How does a small helical protein grip a surface that carries both kinds of charge? The site on this target, a nucleotidyltransferase domain-containing protein from Chloroflexota, has a cluster of aspartates beside a run of arginines, with aromatic rings and prolines around the edges. Burying a charge means stripping away its water, a cost that a well-placed partner can help repay.

Target sequence: MREYHWPAEGTQLVAGVQPPGFAPVTEEALDEIVRRIVAELQPEKIILFGSYAYGAPSGDSDADLLVIMETDARSADRYLAVSRLLRPRPFPLDILVKTPGEIAQALERGDFFIHEIVTQGRVLYERYH

The starting binder, 76 residues long: QIEERIERIGRRLERRYGVPDRKFVYLLVRRGMRRLLYYASDRGDLTPEERREILREFLDELEEFLEFLEAREEAQ

Here is the predicted structure of the unmutated complex.
Amino acid sequence: MREYHWPAEGTQLVAGVQPPGFAPVTEEALDEIVRRIVAELQPEKIILFGSYAYGAPSGDSDADLLVIMETDARSADRYLAVSRLLRPRPFPLDILVKTPGEIAQALERGDFFIHEIVTQGRVLYERYH
Amino acid sequence: QIEERIERIGRRLERRYGVPDRKFVYLLVRRGMRRLLYYASDRGDLTPEERREILREFLDELEEFLEFLEAREEAQ
């Protein structure tokens, strides 16, 4: 039986910001997220982005993750696979899954959203080569 | 039916937290809708079944969160 264990305390990413009723997103929670995803999916890279990474969260901000991995799956199935690894969870989490090729193509066409993530996001994990 | 689940979750939250806490329910529903919009706009190619699966995942997440809140409040 898989048990629901998220760190109850730890170093918060940004002081004083968390959605009502949710547990804080801590460094220890991010470590657990990385560990689960790496163990099951062997991604190339995991990046924290959005207001939690850039230091400007509002009171209703989510933690945002980009998972970069090779896959032939459709976008919905990629999302579902990662989301299900991290359930149940006591904090909101948005999950985006892209292949390295999709990232490269987005950068070539000047996609500002992807560019911001890869240049200003906080890399939580990167596979060694 | 997904719509009936959404209404039941909303009434459960209202009963427990009252009308002033509808902002909390709205924030949670907005997060689920934002997730759908991101995946629909990413390629414009989600099938109807894929949309339902993403909504079901979100509703399961909300129900698990409600169980977490209720368990924490009973422990107090």

Every structure and binding outcome here is computed, and none is measured. Each variant is built on the best design so far, called the parent sequence, and compared with it. Swaps always refer to the binder.

## Variant 1: R43L/E61K

Swap in R43L/E61K and the binder ends up much weaker in the prediction, with no reliable placement on the target. In the parent, binder Arg43 forms a salt bridge with target Glu102, and binder Glu61 with target Arg89. Leucine erases one charge, while lysine reverses the other and probably meets repulsion.

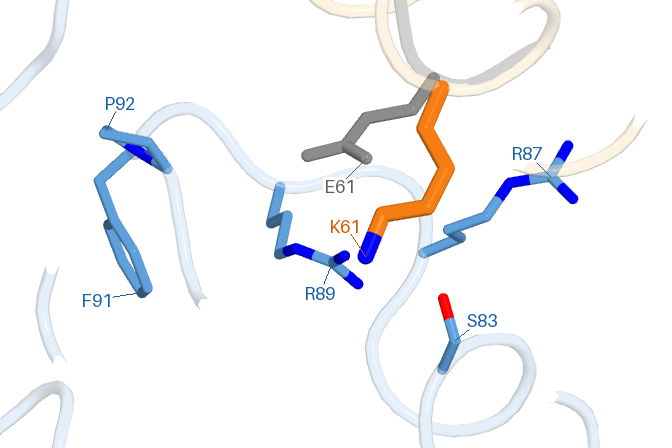
E61K overlaid on the parent's pose near target Arg87 and Arg89, with the old side chain gray, the new one orange and target residues blue. Each close-up shows one of several predicted models, with close polar atoms joined by dashes; only those that persist from model to model count as bonds in the text.

## Variant 2: Y38R/Y39Q

The Y38R/Y39Q variant is predicted to bind the target more avidly than the parent sequence. On the binder's second helix, Tyr38 has no lasting contact, whereas Arg38 pairs with target Asp64 and Asp94 and rests against target Phe49. Binder Gln39 keeps the tyrosine's contacts with target Tyr79 and the Ile95 backbone, and adds hydrogen bonding to target Ser75. Either swap could supply the gain, and both carry forward.

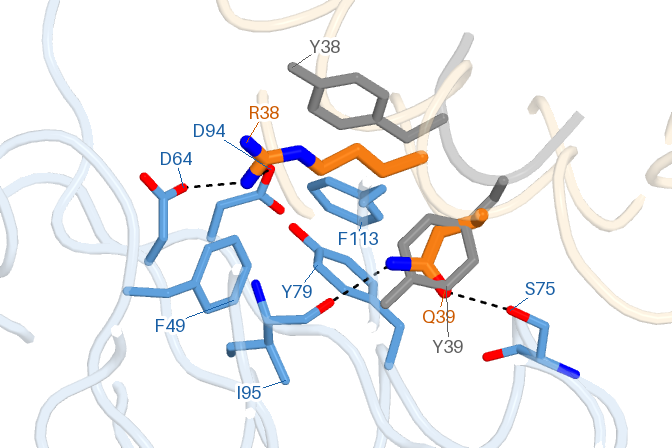
Y38R/Y39Q with target Phe49, Asp64, Ser75, Tyr79, Asp94 and Ile95.

## Variant 3: I54N/E57A

In terms of predicted binding, I54N/E57A makes the binder far inferior to the parent sequence, and its position becomes uncertain. Both swaps lie on the third helix. Binder Ile54 normally covers target Ala76 and Tyr79, a nonpolar patch ill suited to asparagine. Binder Glu57 hydrogen-bonds to target Ser83 and pairs with target Arg84 and Arg87, which alanine cannot do.

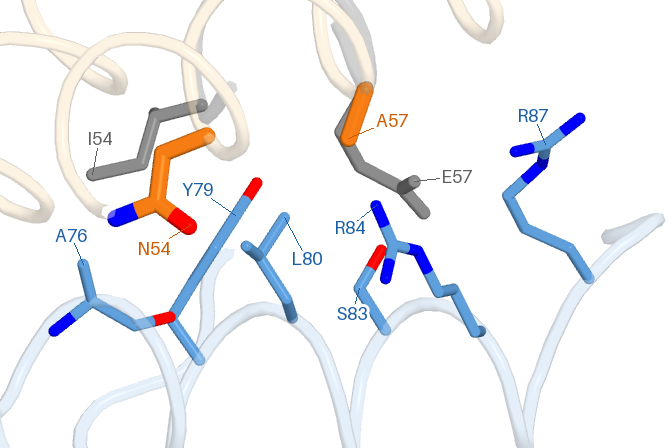
I54N/E57A overlaid on the parent's pose near target Ala76, Tyr79, Ser83, Arg84 and Arg87.

## Variant 4: L46V/E53W

For the L46V/E53W variant, computed binding to the target deteriorates sharply, and no dependable complex emerges. Binder Leu46, in a loop, only grazes target Arg74 and Ala76. Binder Glu53 lies against target Leu80, near the like charge of target Asp77. Tryptophan would remove that repulsion, so the contacts don't explain the loss.

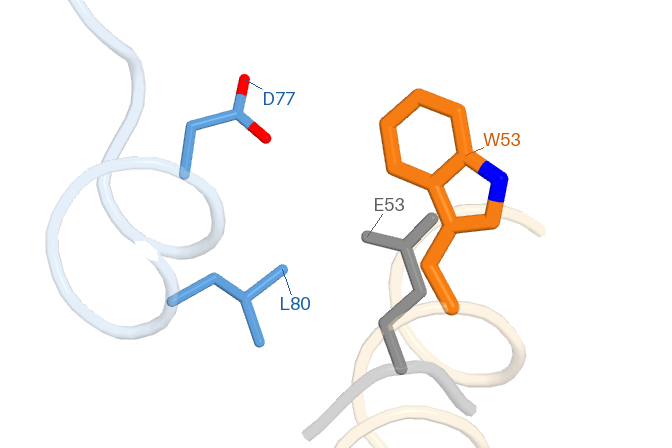
E53W beside target Asp77 and Leu80.

## Variant 5: R31Y/D45E

Swap in R31Y/D45E and the modelled binder ends up weaker, in a shifted position. Binder Tyr31 reaches target Phe22 and still hydrogen-bonds to the backbone of target Asp60, but gives up the arginine's salt bridge with target Asp62. In the binder's loop, Glu45 loses the aspartate's faint touch on target Arg74. The added aromatic contact may be a poor trade for a charge pair.

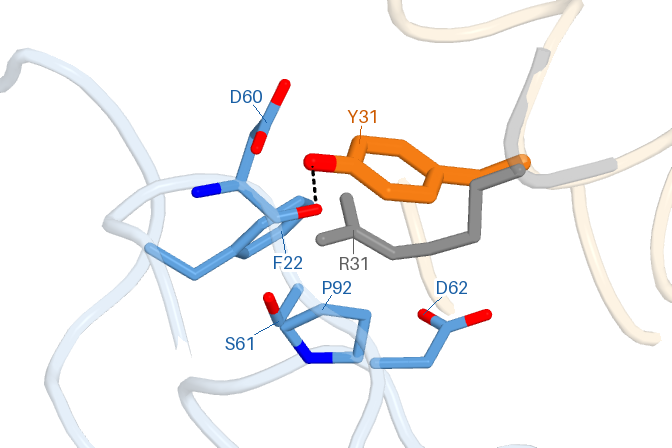
R31Y near target Phe22, Asp60, Asp62 and Pro92, with the old binder overlaid on the new pose.

## Variant 6: E57L/F65V

The E57L/F65V variant is expected to bind far less avidly than the parent sequence, and cannot be placed with confidence. Leucine might preserve binder Glu57's contact with target Leu80, but offers the neighboring arginines no charge. Valine also shortens binder Phe65, which leans on target Phe22.

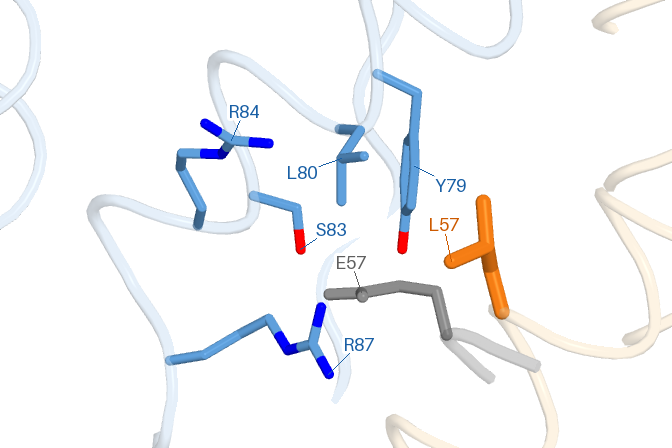
E57L among target Tyr79, Leu80, Ser83, Arg84 and Arg87.

## Variant 7: R35P/F68T

R35P/F68T is predicted to make the binder inferior to the parent sequence at binding the target. Binder Arg35 bridges target Asp62 and Asp94 and hydrogen-bonds to target Tyr79 and the Leu93 backbone. Proline keeps none of this and may distort the helix, and nearby binder Gln39 loses its hold on the backbone of target Ile95. Neither residue at binder position 68 makes a lasting contact here, so the proline is the likelier cause.

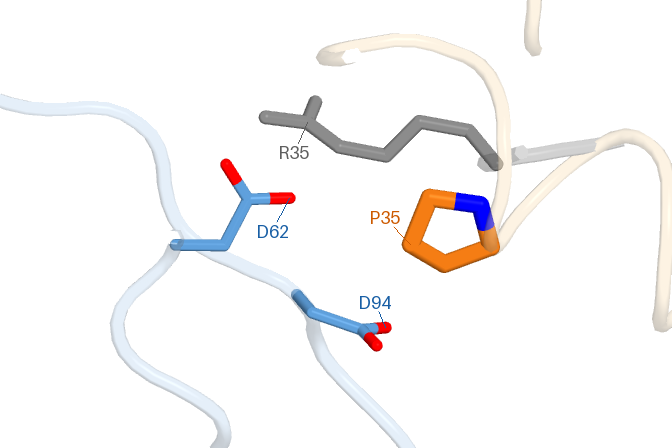
R35P near target Asp62 and Asp94, with the old binder overlaid on the new pose.

## Variant 8: R35K/E57K

For the R35K/E57K variant, modelled binding falls steeply, leaving no trustworthy bound arrangement. Lysine keeps binder Arg35's charge, though not the flat, branched tip that can serve several partners at once. At binder position 57, it brings a positive charge to target Arg84 and Arg87, which looks the harsher change.

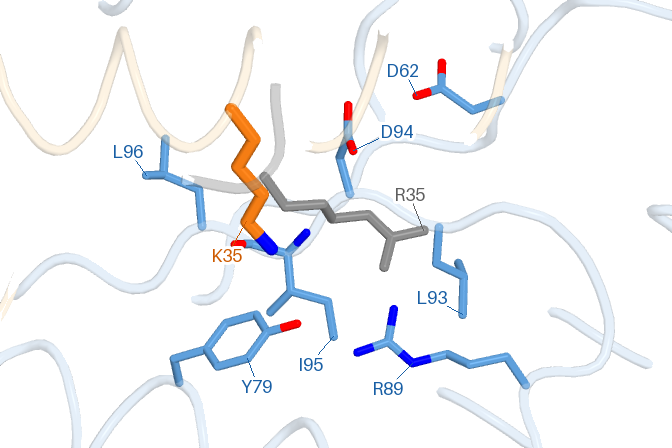
R35K with target Asp62, Tyr79, Leu93 and Asp94.

## Variant 9: E57K/D60E

Swap in E57K/D60E and the predicted binder ends up much weaker, again without a settled position. Binder Asp60 pairs with target Arg87, and glutamate at least retains the charge for that. The repeated reversal at binder position 57 is the more plausible cause, though it is not tested alone.

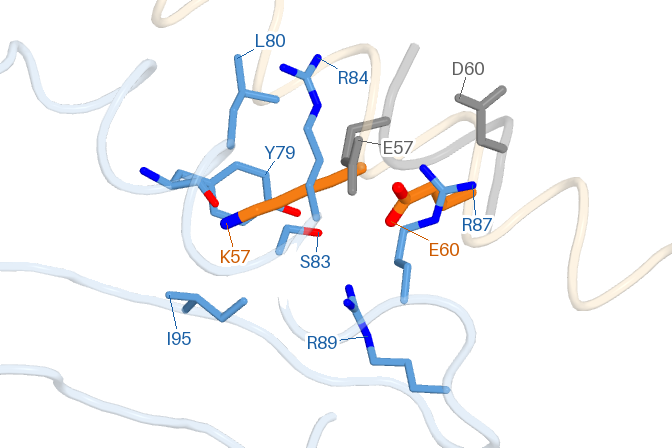
E57K/D60E overlaid on the parent's pose near target Ser83, Arg84, Arg87 and Arg89.

## Variant 10: Q39R/E57F

The Q39R/E57F variant is predicted to bind much less avidly than the parent sequence, and its docking is unresolved. Arginine may be too long for binder Gln39's hydrogen bonds to target Ser75 and the Ile95 backbone. Phenylalanine, meanwhile, cannot replace binder Glu57's salt bridges.

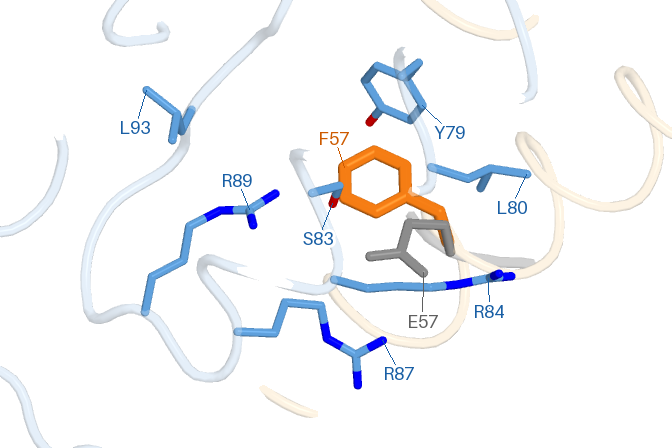
E57F overlaid on the parent's pose near target Tyr79, Leu80, Arg84 and Arg87.

## Variant 11: D60S/E64Y

In terms of computed binding, D60S/E64Y leaves the binder far behind the parent sequence, with no clear fit to the target. Binder Asp60 and Glu64 both pair with target Arg87, and Glu64 also touches target Pro88. Removing both acids may leave that arginine short of partners, or the tyrosine may crowd its loop.

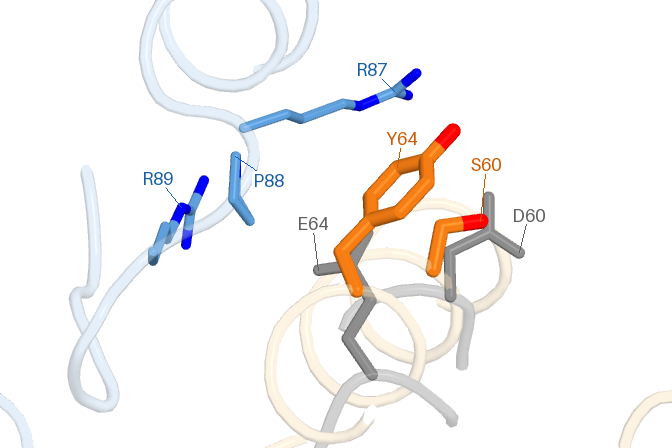
D60S/E64Y beside target Arg87, Pro88 and Arg89.

## Variant 12: E64D/F65L

For the E64D/F65L variant, predicted binding to the target improves. Binder Asp64 keeps the glutamate's contacts with target Arg87 and Pro88. Binder Leu65 still meets target Phe22, but also nestles against target Pro90, Phe91 and Pro92. Elsewhere, binder Glu61 gains a hydrogen bond to the backbone of target Leu93, and binder Leu69 reaches target Phe22. The smaller side chains may let the helix seat more snugly. Both swaps join the parent sequence.

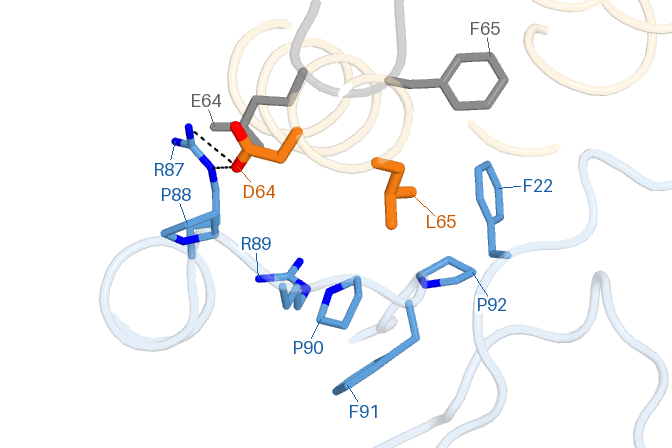
E64D/F65L with target Phe22, Arg87, Pro88, Pro90, Phe91 and Pro92.

## Variant 13: E50L/E57L

Swap in E50L/E57L and the binder is expected to end up far weaker, with no convincing bound structure. Binder Glu50 pairs with target Arg74, as binder Glu57 does with target Arg84 and Arg87. Leucines could offer nonpolar contact, but would leave those charges uncompensated.

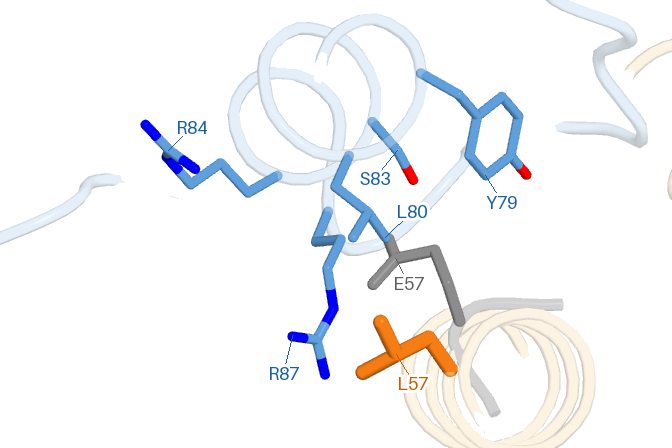
E57L near target Tyr79, Leu80, Ser83, Arg84 and Arg87.

## Variant 14: Y17F/I54N

The Y17F/I54N variant is expected to bind far less avidly than the parent sequence, and its placement is unreliable. Binder Tyr17, on the first helix, only brushes target Pro19, Pro20 and Gly21, and loses just a hydroxyl. Suspicion falls more on binder Asn54, again a polar group where isoleucine covered target Ala76 and Tyr79.

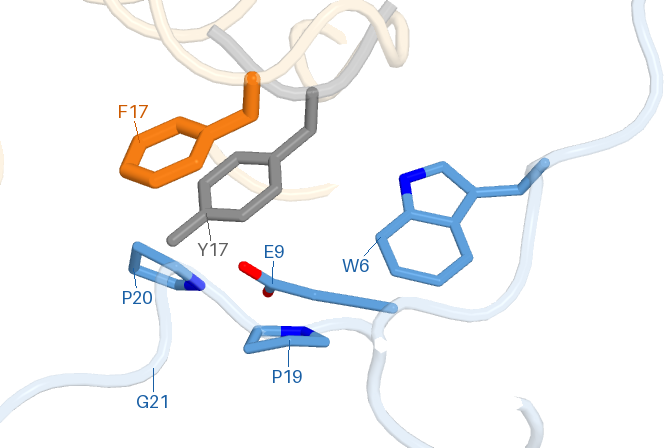
Y17F overlaid on the parent's pose near target Pro19, Pro20 and Gly21.

## Variant 15: R38H/D64T

As a partner for the target, R38H/D64T is predicted to be far inferior to the parent sequence. Binder His38, shorter and mostly neutral, hydrogen-bonds to target Asp94 but loses the arginine's salt bridges with that residue and target Asp64. Binder Thr64 still touches target Pro88 but no longer pairs with target Arg87. Losing charge pairs on both helices plausibly explains the large drop.

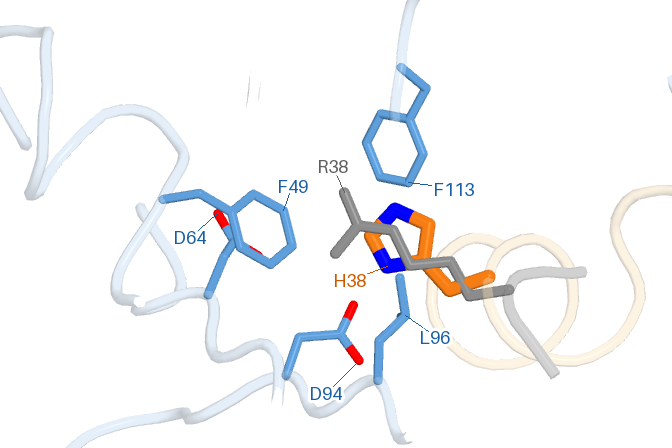
R38H with target Phe49, Asp64 and Asp94.

## Variant 16: L65H/F68L

For the L65H/F68L variant, modelled binding deteriorates. Binder His65 gains a hydrogen bond to the backbone of target Gly21 but loses touch with target Phe91 and Pro92. Binder Phe68, by now lying along target Pro88, Arg89 and Pro90, becomes a leucine that reaches only target Tyr4 and Pro88. Thinner nonpolar coverage of this proline-rich loop seems to outweigh the new bond.

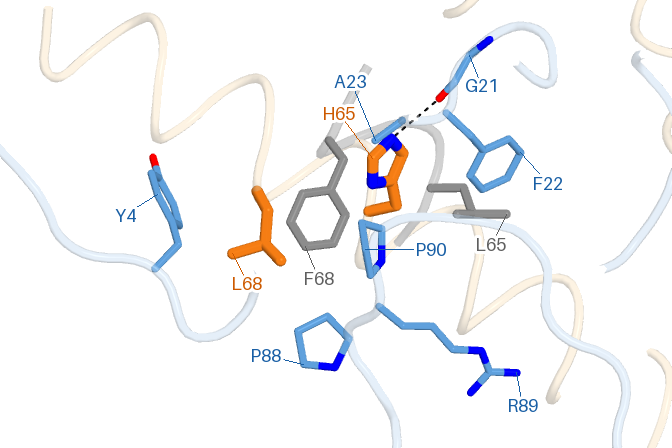
L65H/F68L with target Tyr4, Gly21, Phe22, Pro88 and Pro90.

## Variant 17: D21A/D60S

Swap in D21A/D60S and the binder ends up stronger in the prediction. Binder position 21 has no persistent contact before or after, and binder Ser60 gives up the aspartate's salt bridge with target Arg87, so the contacts don't explain the gain. Unlike variant 11, which shares D60S, this one keeps an acid at binder position 64, perhaps making the one at 60 dispensable. Both swaps carry forward.

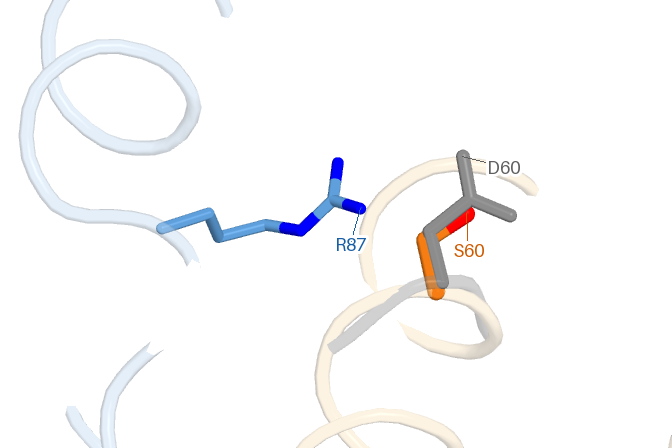
D60S beside target Arg87.

## Variant 18: F24Y/R38K

The F24Y/R38K variant is predicted to bind less avidly than the parent sequence. Binder Tyr24 picks up a contact with target Pro20 that the phenylalanine lacks, and binder Lys38 keeps the salt bridges with target Asp64 and Asp94. No lost contact accounts for the decline, though arginine's broader tip may suit these aspartates better.

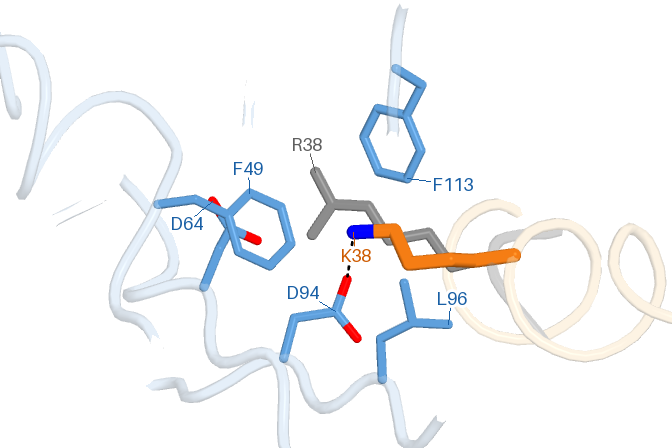
R38K with target Phe49, Asp64 and Asp94.

## Variant 19: E57D/R72L

In terms of predicted binding to the target, E57D/R72L makes the binder inferior to the parent sequence. Binder Asp57 keeps contact with target Leu80 and Ser83 but, a carbon shorter than glutamate, no longer reaches target Tyr79, Arg84 or Arg87. Binder Leu72 loses only the arginine's glancing contact with target Ala23. Reach therefore seems to matter at position 57, along with charge.

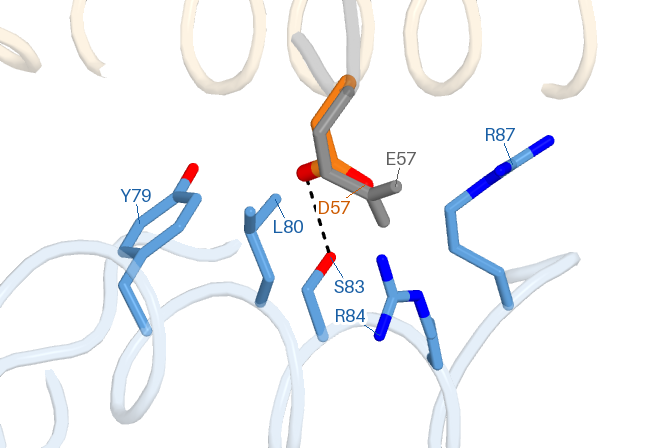
E57D among target Tyr79, Leu80, Ser83, Arg84 and Arg87.

## What this target wants

The best design is variant 17, which carries D21A/Y38R/Y39Q/D60S/E64D/F65L. It is predicted to bind far better than the starting binder, through a confidently modelled interface.

Final sequence: QIEERIERIGRRLERRYGVPARKFVYLLVRRGMRRLLRQASDRGDLTPEERREILREFLSELEDLLEFLEAREEAQ

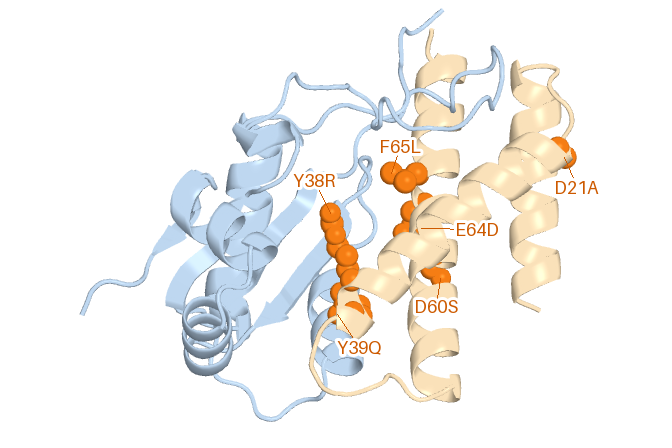
The final complex, with the target pale blue, the binder pale orange and the side chains that differ from the start as orange spheres.

The predictions favor a binder with two oppositely charged helices, although swaps always came in pairs, so each position's share is an inference. On the second helix, they favor arginines at 31, 35 and 38, facing target Asp62, Asp64 and Asp94. Glutamine at 39 supplies hydrogen bonds to target Ser75 and the Ile95 backbone.

On the third helix, they favor acids: binder Glu50 for target Arg74, Glu57 for target Arg84 and Arg87, Glu61 for target Arg89, and Asp64 for target Arg87. Glu57 appears central, since every variant that replaces it is predicted to bind less well, whereas binder position 60 can do without its charge. Nonpolar side chains complete the fit, with binder Ile54 over target Ala76 and Tyr79, and binder Leu65 and Phe68 along the target's loop from Pro88 to Pro92.

The predictions argue against reversing or shortening the charged side chains at the heart of the site, trading them for nonpolar bulk, putting proline in the second helix, and placing polar groups at binder positions 54 and 65.